A histidine at the start of a helix, beside an exposed β-strand, marked the site on our target, a bacterial YbgC/FadM family acyl-CoA thioesterase. The binder was a 64-residue miniprotein. All structures and binding effects here were computed, and none were measured.

Target: MQFRVYYEDTDAGGVVYHGRYLGFFERGRTEYFRERGFSVQELHDEGTIFPVVRMEIDFRYPARLDDLVQVEVEIASVGNTSFTLLQKLIRVTDEKLLSEAKVTLVCVSEEMKPKRLPTWLKELAGGV

Starting binder: SRAPQARMAYEIVPRPGGRYEFLLKVTALTREDARRLAEQLVRWLRRKNPWVDERVVELEKLLN

Predicted starting complex, target first:
């Protein structure tokens, strides 16, 4: 998924607020699953929610106003109720790695009770 | 350099009584930068996780 950095993402000097990276990574994984046939809305309608329960983000180079960036997503591991993604934020113009994240998500019901990962997710991980 | 300029990490942990808390770790080149990053992280986490009953913010290590 590619998108542009806008004024709303940046401070007065055109540097992206670090908190905005969390949203960039969220958009990236949302579209990663949509492209593979699994929309957030359909999952939510079925009572399945994937909250992030752990995240680690390294900031290597600042993203700046008007940068074109790409979020890459890879499934790193799959457990019974949780899975881990590796995500990268890359500036498209020079392929520079700006940031990387390790993200752990848990499958829960609307009552926030953990439940087994859906079979399709295990199949996506097996295909890597 | 191989080391990142800053790092943010969080985990949502269960606590007794069915409560959940944030544990946050923020590392940056200066203590002031680490504080600013933690404040941004907290604002984002509060917005995205209204179901978490309580937050705990800890700056485990600061870089000078």
């Amino acid at each position: 998924m590619q998108f542009r950095v806008y004024y709303e993402d940046t401070d007065a000097g055109g540097v992206v607020y670090h908190g905005r990276y969390l949203g960039f990574f969220e958009r990236g994984r949302t579209e990663y699953f949509r492209e593979r046939g699994f929309s957030v809305q359909e999952l939510h309608d079925e009572g399945t929610i994937f909250p992030v329960v752990r995240m680690e983000i390294d900031f290597r180079y600042p993203a700046r106003l008007d940068d074109l960036v790409q979020v890459e997503v890879e499934i790193a591991s799959v457990g019974n109720t949780s899975f881990t993604l590796l995500q990268k934020l890359i500036r498209v113009t020079d392929e520079k790695l700006l940031s990387e994240a390790k993200v752990t998500l848990v499958c829960v019901s609307e009552e926030m009770k953990p439940k087994r990962l859906p079979t399709w997710l295990k199949e996506l991980a097996g295909g890597v | 350099s191989r080391a990142p300029q800053a790092r943010m990490a969080y985990e949502i942990v269960p606590r007794p009584g069915g409560r959940y808390e944030f544990l946050l770790k923020v590392t940056a080149l200066t203590r002031e930068d680490a504080r600013r990053l933690a404040e941004q992280l907290v604002r984002w986490l509060r917005r995205k996780n209204p179901w978490v009953d309580e937050r705990v913010v800890e700056l485990e290590k600061l870089l000078n």

The binder's first strand paired with the target's backbone from Val53 to Phe59, while its helix lay against target His18, Gly19 and Leu22. Each mutant was built from, and compared with, the best design so far, which I'll call the template.

## D33R+L41F

Both edits fell in the binder's helix, where Asp33 made no lasting contact and Leu41 grazed target Leu22. The mutant was likely a better binder, and became the template. Arg33 only brushed target His18, but Phe41 nestled against His18, Gly19, Leu22 and Phe59. The ring plausibly filled space between the target's helix and strand, though neither edit was tested alone.

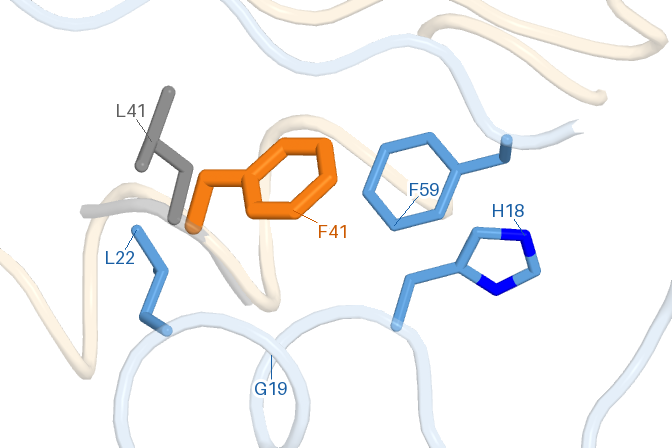
L41F, with the old side chain gray, the new one orange, and target His18, Gly19, Leu22 and Phe59 blue. Here and below, any dashes link polar atoms that lie close in one sampled model; the discussion ignores those that don't recur across predictions.

## P4M+N49I

In the binder's loops, Pro4 rested on target Asp58, and Asn49 had no regular partner. Predicted binding deteriorated sharply. Met4 still met Asp58, but contacts with target Arg60 and Tyr17 disappeared. Either edit may have disturbed a loop's shape.

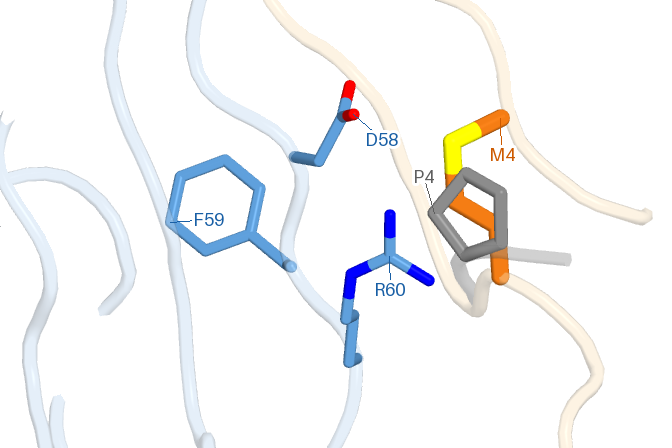
P4M beside target Asp58, Phe59 and Arg60.

## Y20I

Tyr20, on the binder's second strand, lay outside the interface. One would expect this mutant to bind about as tightly as the template. Ile20 stayed uninvolved too, which probably explains why.

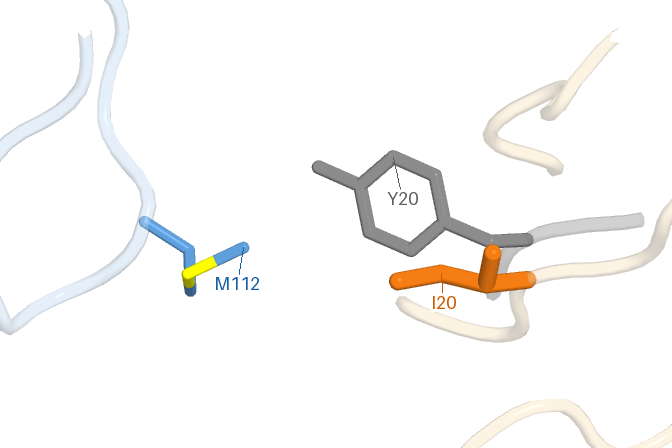
Y20I with target Met112.

## E11T+Q40R

Binder Glu11 formed a salt bridge with target Arg54. Binder Gln40 touched target Tyr17 and hydrogen-bonded to the backbone of His18 and Gly19. This pair likely made a poorer binder. Thr11 only skimmed target Val53 and Arg54, and Arg40 disengaged. I suspect the lost hydrogen bonds, since a neutral amide suits the exposed backbone at a helix's start better than a positive charge does.

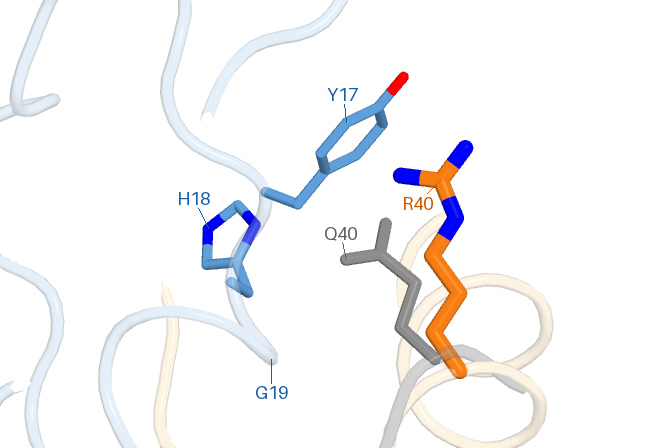
Q40R near target Tyr17, His18 and Gly19.

## S1E+M8Y

Binder Ser1 grazed target Arg60, while Met8, midway along the pairing strand, lay against target Met55 and Ile57 and bonded to the latter's backbone. Computed binding fell steeply. The mutant could not be placed reliably, leaving no contacts to interpret. A rigid tyrosine may not fit where methionine did, but Glu1 cannot be excluded.

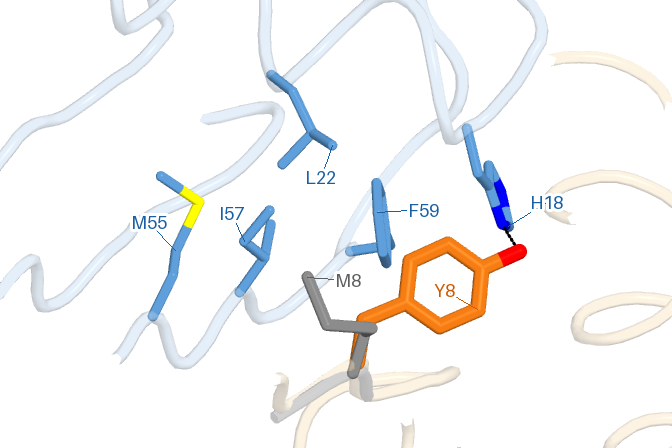
M8Y among target His18, Leu22, Met55, Ile57 and Phe59.

## P4F

Here binder Pro4, the neighbor of target Asp58, changed alone. One would expect tighter binding from this mutant, and it became the template. Phe4 reached target His18, Tyr21, Phe59, Arg60, Tyr61 and Pro62, adding a backbone hydrogen bond to His18. Burying a ring in this aromatic patch apparently outweighed losing hydrogen bonds from binder Arg2 and Gln5.

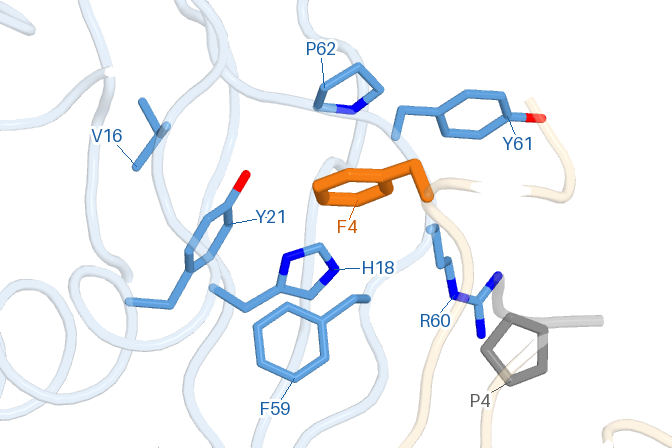
P4F, with the old binder laid onto the new pose, amid target His18, Tyr21, Phe59, Tyr61 and Pro62.

## Q5V+L37N

The binder's loop residue Gln5 leaned on target Arg60, and its helix residue Leu37 on target His18. The mutant was likely on par with the template, which I'll note stayed unchanged after any tie. Val5 bonded to target Phe59 through the backbone and Asn37 to His18, while binder Phe4 left target His18 and Tyr21. Gains and losses perhaps canceled.

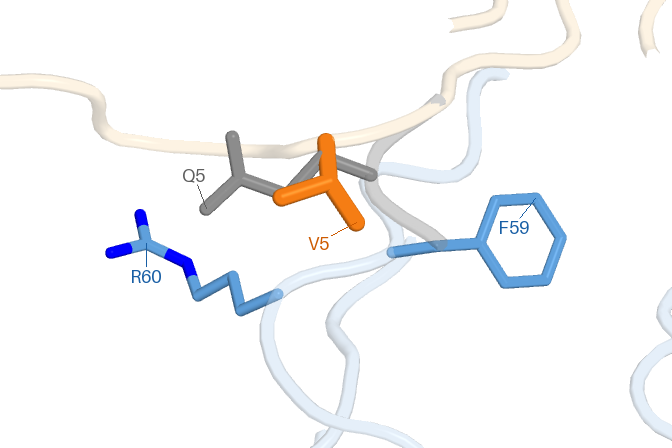
Q5V beside target Phe59 and Arg60.

## A9V

Ala9, on the binder's pairing strand, touched target Glu56. Predicted binding held steady. Valine kept that contact, and binder Arg7 gained a salt bridge to Glu56, possibly offset by binder Gln40 leaving target Tyr17.

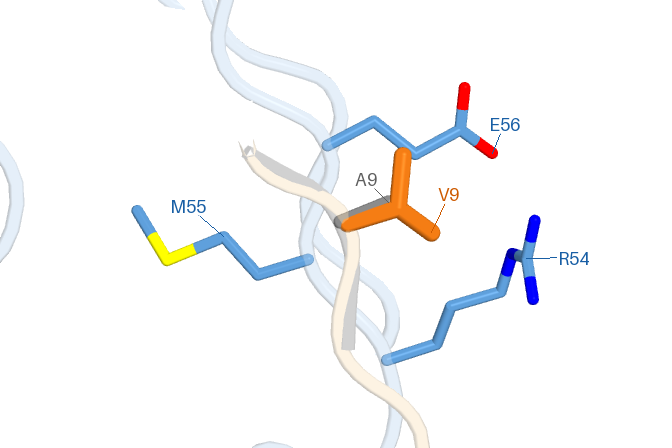
A9V opposite target Arg54, Met55 and Glu56.

## E11V

This edit removed the binder's salt bridge to target Arg54. One would expect the mutant to bind about as well as the template. Val11 lay against Arg54 instead, suggesting that nonpolar contact could replace the charge pair.

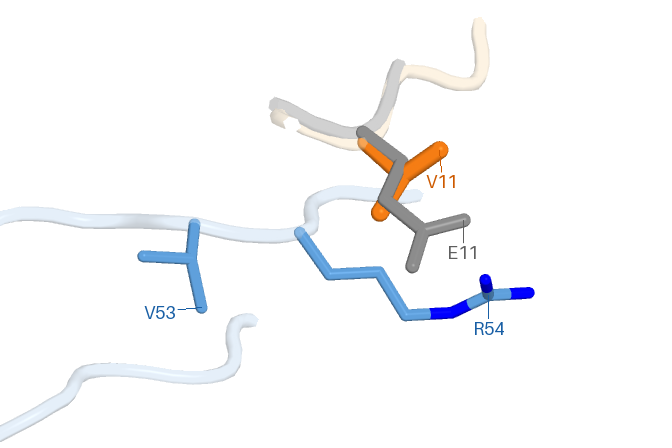
E11V with target Val53 and Arg54.

## A6Y+Y10F

Binder Ala6 and Tyr10 paired with, and rested against, target Phe59 and Met55 respectively. The result was likely a far poorer binder. Both pairings survived, with Tyr6 reaching target His18 and Phe10 target Val52, but binder Phe4 lost His18 and Tyr21. Tyr6 may have crowded that patch, although the missing hydroxyl at position 10 could also have mattered.

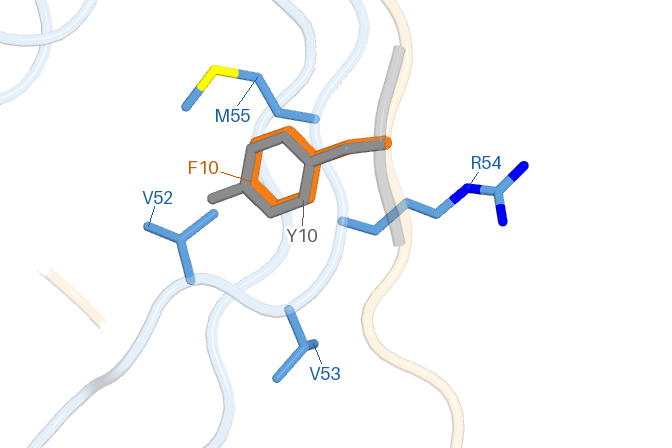
Y10F along target Val52, Val53, Arg54 and Met55.

## A6H+A9L

These two binder alanines had touched target Phe59 and Glu56. Modelled binding deteriorated severely. His6 hydrogen-bonded to target His18, and Leu9 spanned target Arg54 and Glu56. Binder Phe4 lost its own bond to His18 and its contact with Tyr21, again suggesting crowding from position 6.

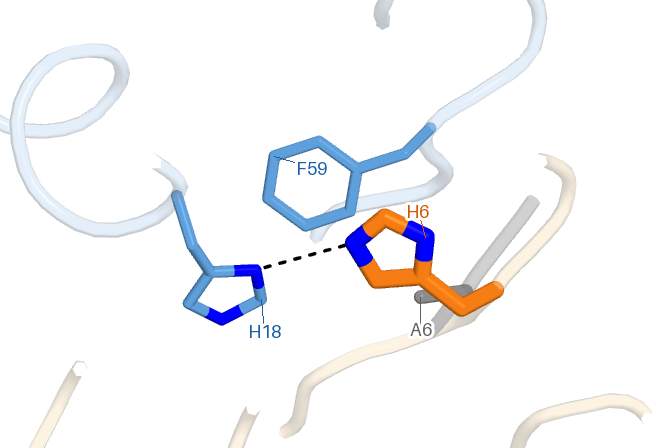
A6H with target His18 and Phe59.

## Q5F+A6Q

Binder Gln5 and Ala6 sat against target Arg60 and Phe59. One would expect this mutant to bind much more weakly. Phe5 met target Asp58, Gln6 bonded to target His18, and binder Phe4 again lost His18 and Tyr21. That loss had been tolerated in Q5V+L37N, so it cannot be the whole explanation. Bulk at position 6 was the common suspect, though never tested alone.

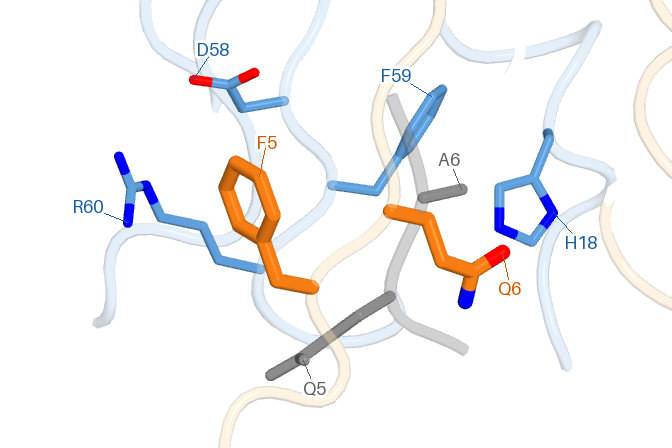
Q5F+A6Q near target His18, Asp58, Phe59 and Arg60.

## Q5E+W44Y

Binder Gln5 touched target Arg60, while Trp44, on the binder's helix, covered target Leu22 and Gly23. The mutant likely matched the template. Glu5 made only glancing contact, but Tyr44 covered the same surface and hydrogen-bonded to target Glu26. A smaller ring seemed sufficient.

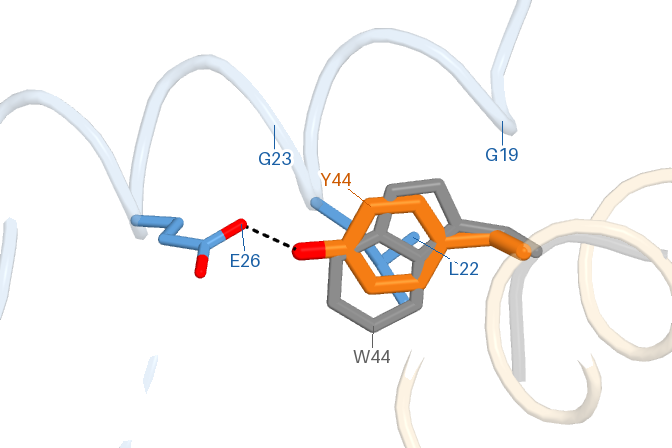
W44Y against target Gly19, Leu22, Gly23 and Glu26.

## F22I+R55I

Phe22 and Arg55, on the binder's second and third strands, had no persistent partners on the target. Predicted binding improved, and this became the template. Neither isoleucine engaged the target, and binder Met8 lost contact with target Leu22 and Met55, so the contacts don't explain the gain. Isoleucine favors strands and might have steadied the fold.

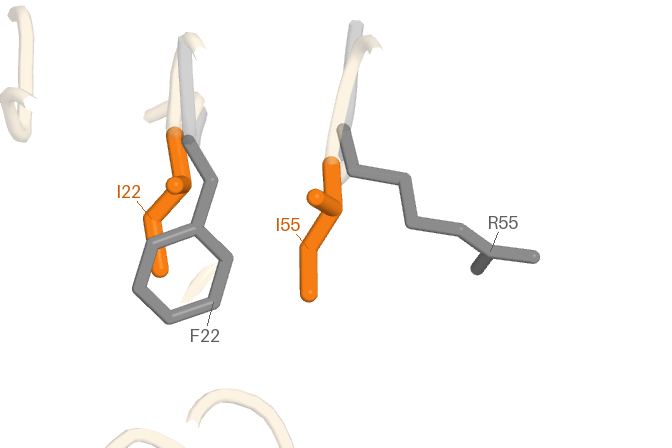
F22I+R55I, with no target residue close enough to draw.

## R7M+E11Q

Binder Arg7 skimmed target Ile57, Asp58 and Phe59, and binder Glu11 bridged to target Arg54. One would expect essentially unchanged binding. Met7 remained peripheral and Gln11 still touched Arg54, suggesting that neither charge was essential.

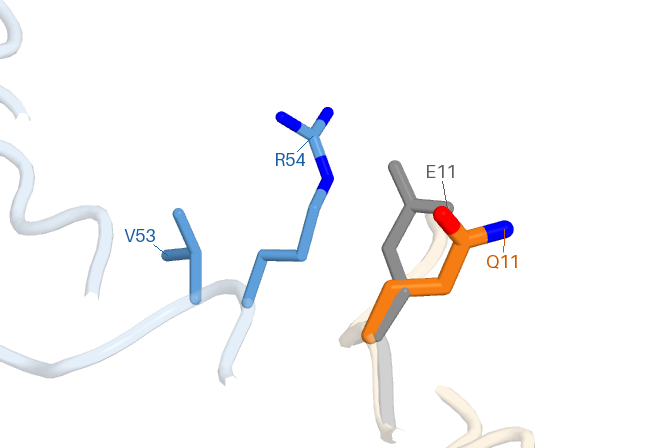
E11Q beside target Val53 and Arg54.

## R43A

Arg43 sat on the binder's helix without engaging the target. The mutant was likely as good a binder as the template. Alanine made no contact either, so presumably little was at stake.

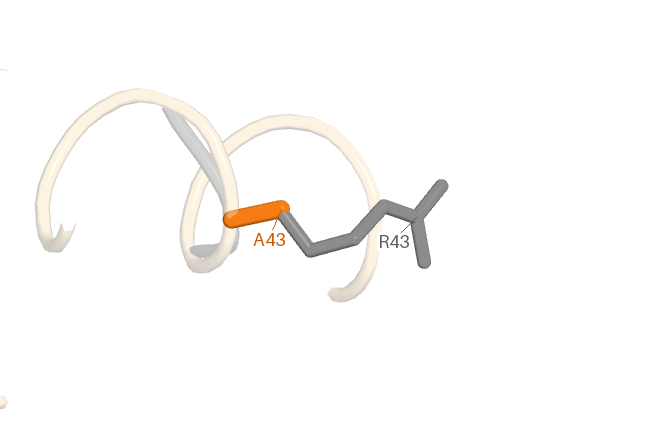
R43A, with no target residue near enough to show.

## A9V+W44F

Binder Ala9 touched target Glu56, and binder Trp44 covered target Leu22, Gly23 and Glu26. Computed binding stayed level. Val9 kept its partner, while Phe44 retained Leu22 and Gly23. Covering those two was probably the ring's main job.

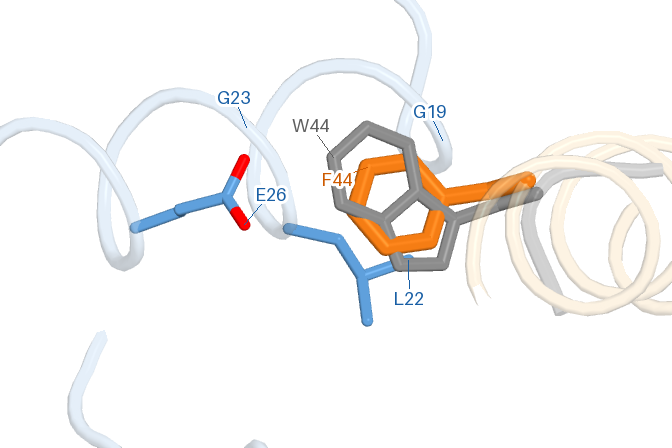
W44F near target Gly19, Leu22, Gly23 and Glu26.

## R7M

Binder Arg7, in light contact with the target's strand, now changed alone. One would expect binding about as tight as the template's. Met7 settled against target Asp58, apparently too modest a contact to matter.

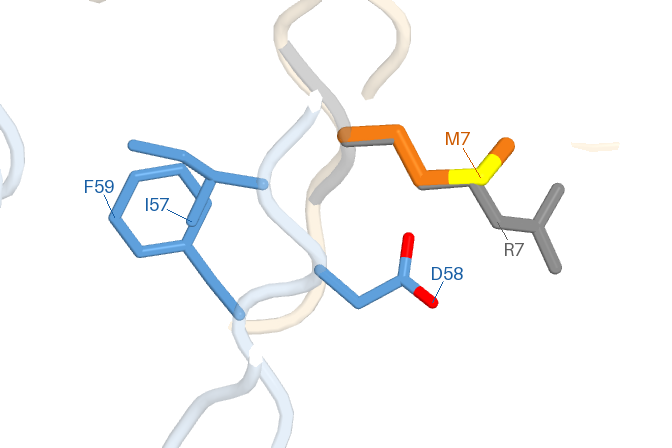
R7M along target Ile57, Asp58 and Phe59.

## E11L

Leucine replaced binder Glu11, the salt-bridge partner of target Arg54. The mutant was likely on par with the template. Leu11 rested on Arg54, as valine and glutamine had. This tolerance points toward Q40R as the trouble in E11T+Q40R, without proving it.

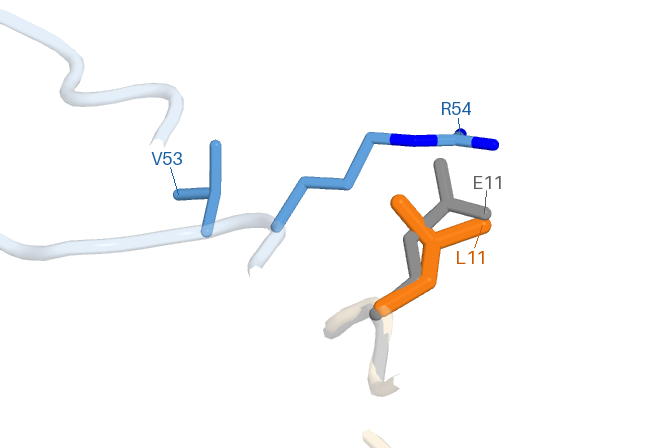
E11L opposite target Val53 and Arg54.

## What this target wants

The best design carried P4F+F22I+D33R+L41F+R55I. It had a confidently modelled interface and was predicted to bind far better than the start.

Final binder: SRAFQARMAYEIVPRPGGRYEILLKVTALTRERARRLAEQFVRWLRRKNPWVDEIVVELEKLLN

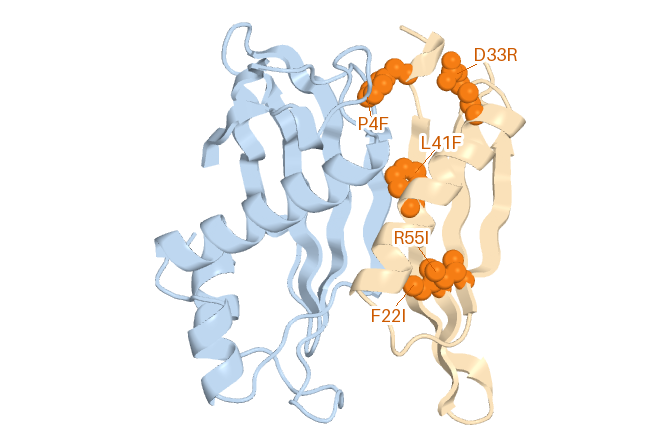
The final complex, with the target pale blue, the binder pale orange, and side chains that differ from the start as orange spheres.

The predictions favored a binder strand whose positions 6, 8, 10 and 12 paired with target Phe59, Ile57, Met55 and Val53, preceded by a phenylalanine at 4 in the aromatic patch around target His18. On the binder's helix they favored Gln40 for hydrogen bonds to the target's backbone, Phe41 (introduced together with Arg33) between the target's helix and strand, and an aromatic ring at 44 over target Leu22 and Gly23.

Binder positions 7, 9 and 11 tolerated several uncharged replacements without predicted gain. The things to avoid were bulk in place of Ala6, tyrosine in place of Met8, arginine at 40, and the P4M+N49I combination, bearing in mind that each warning came from paired edits.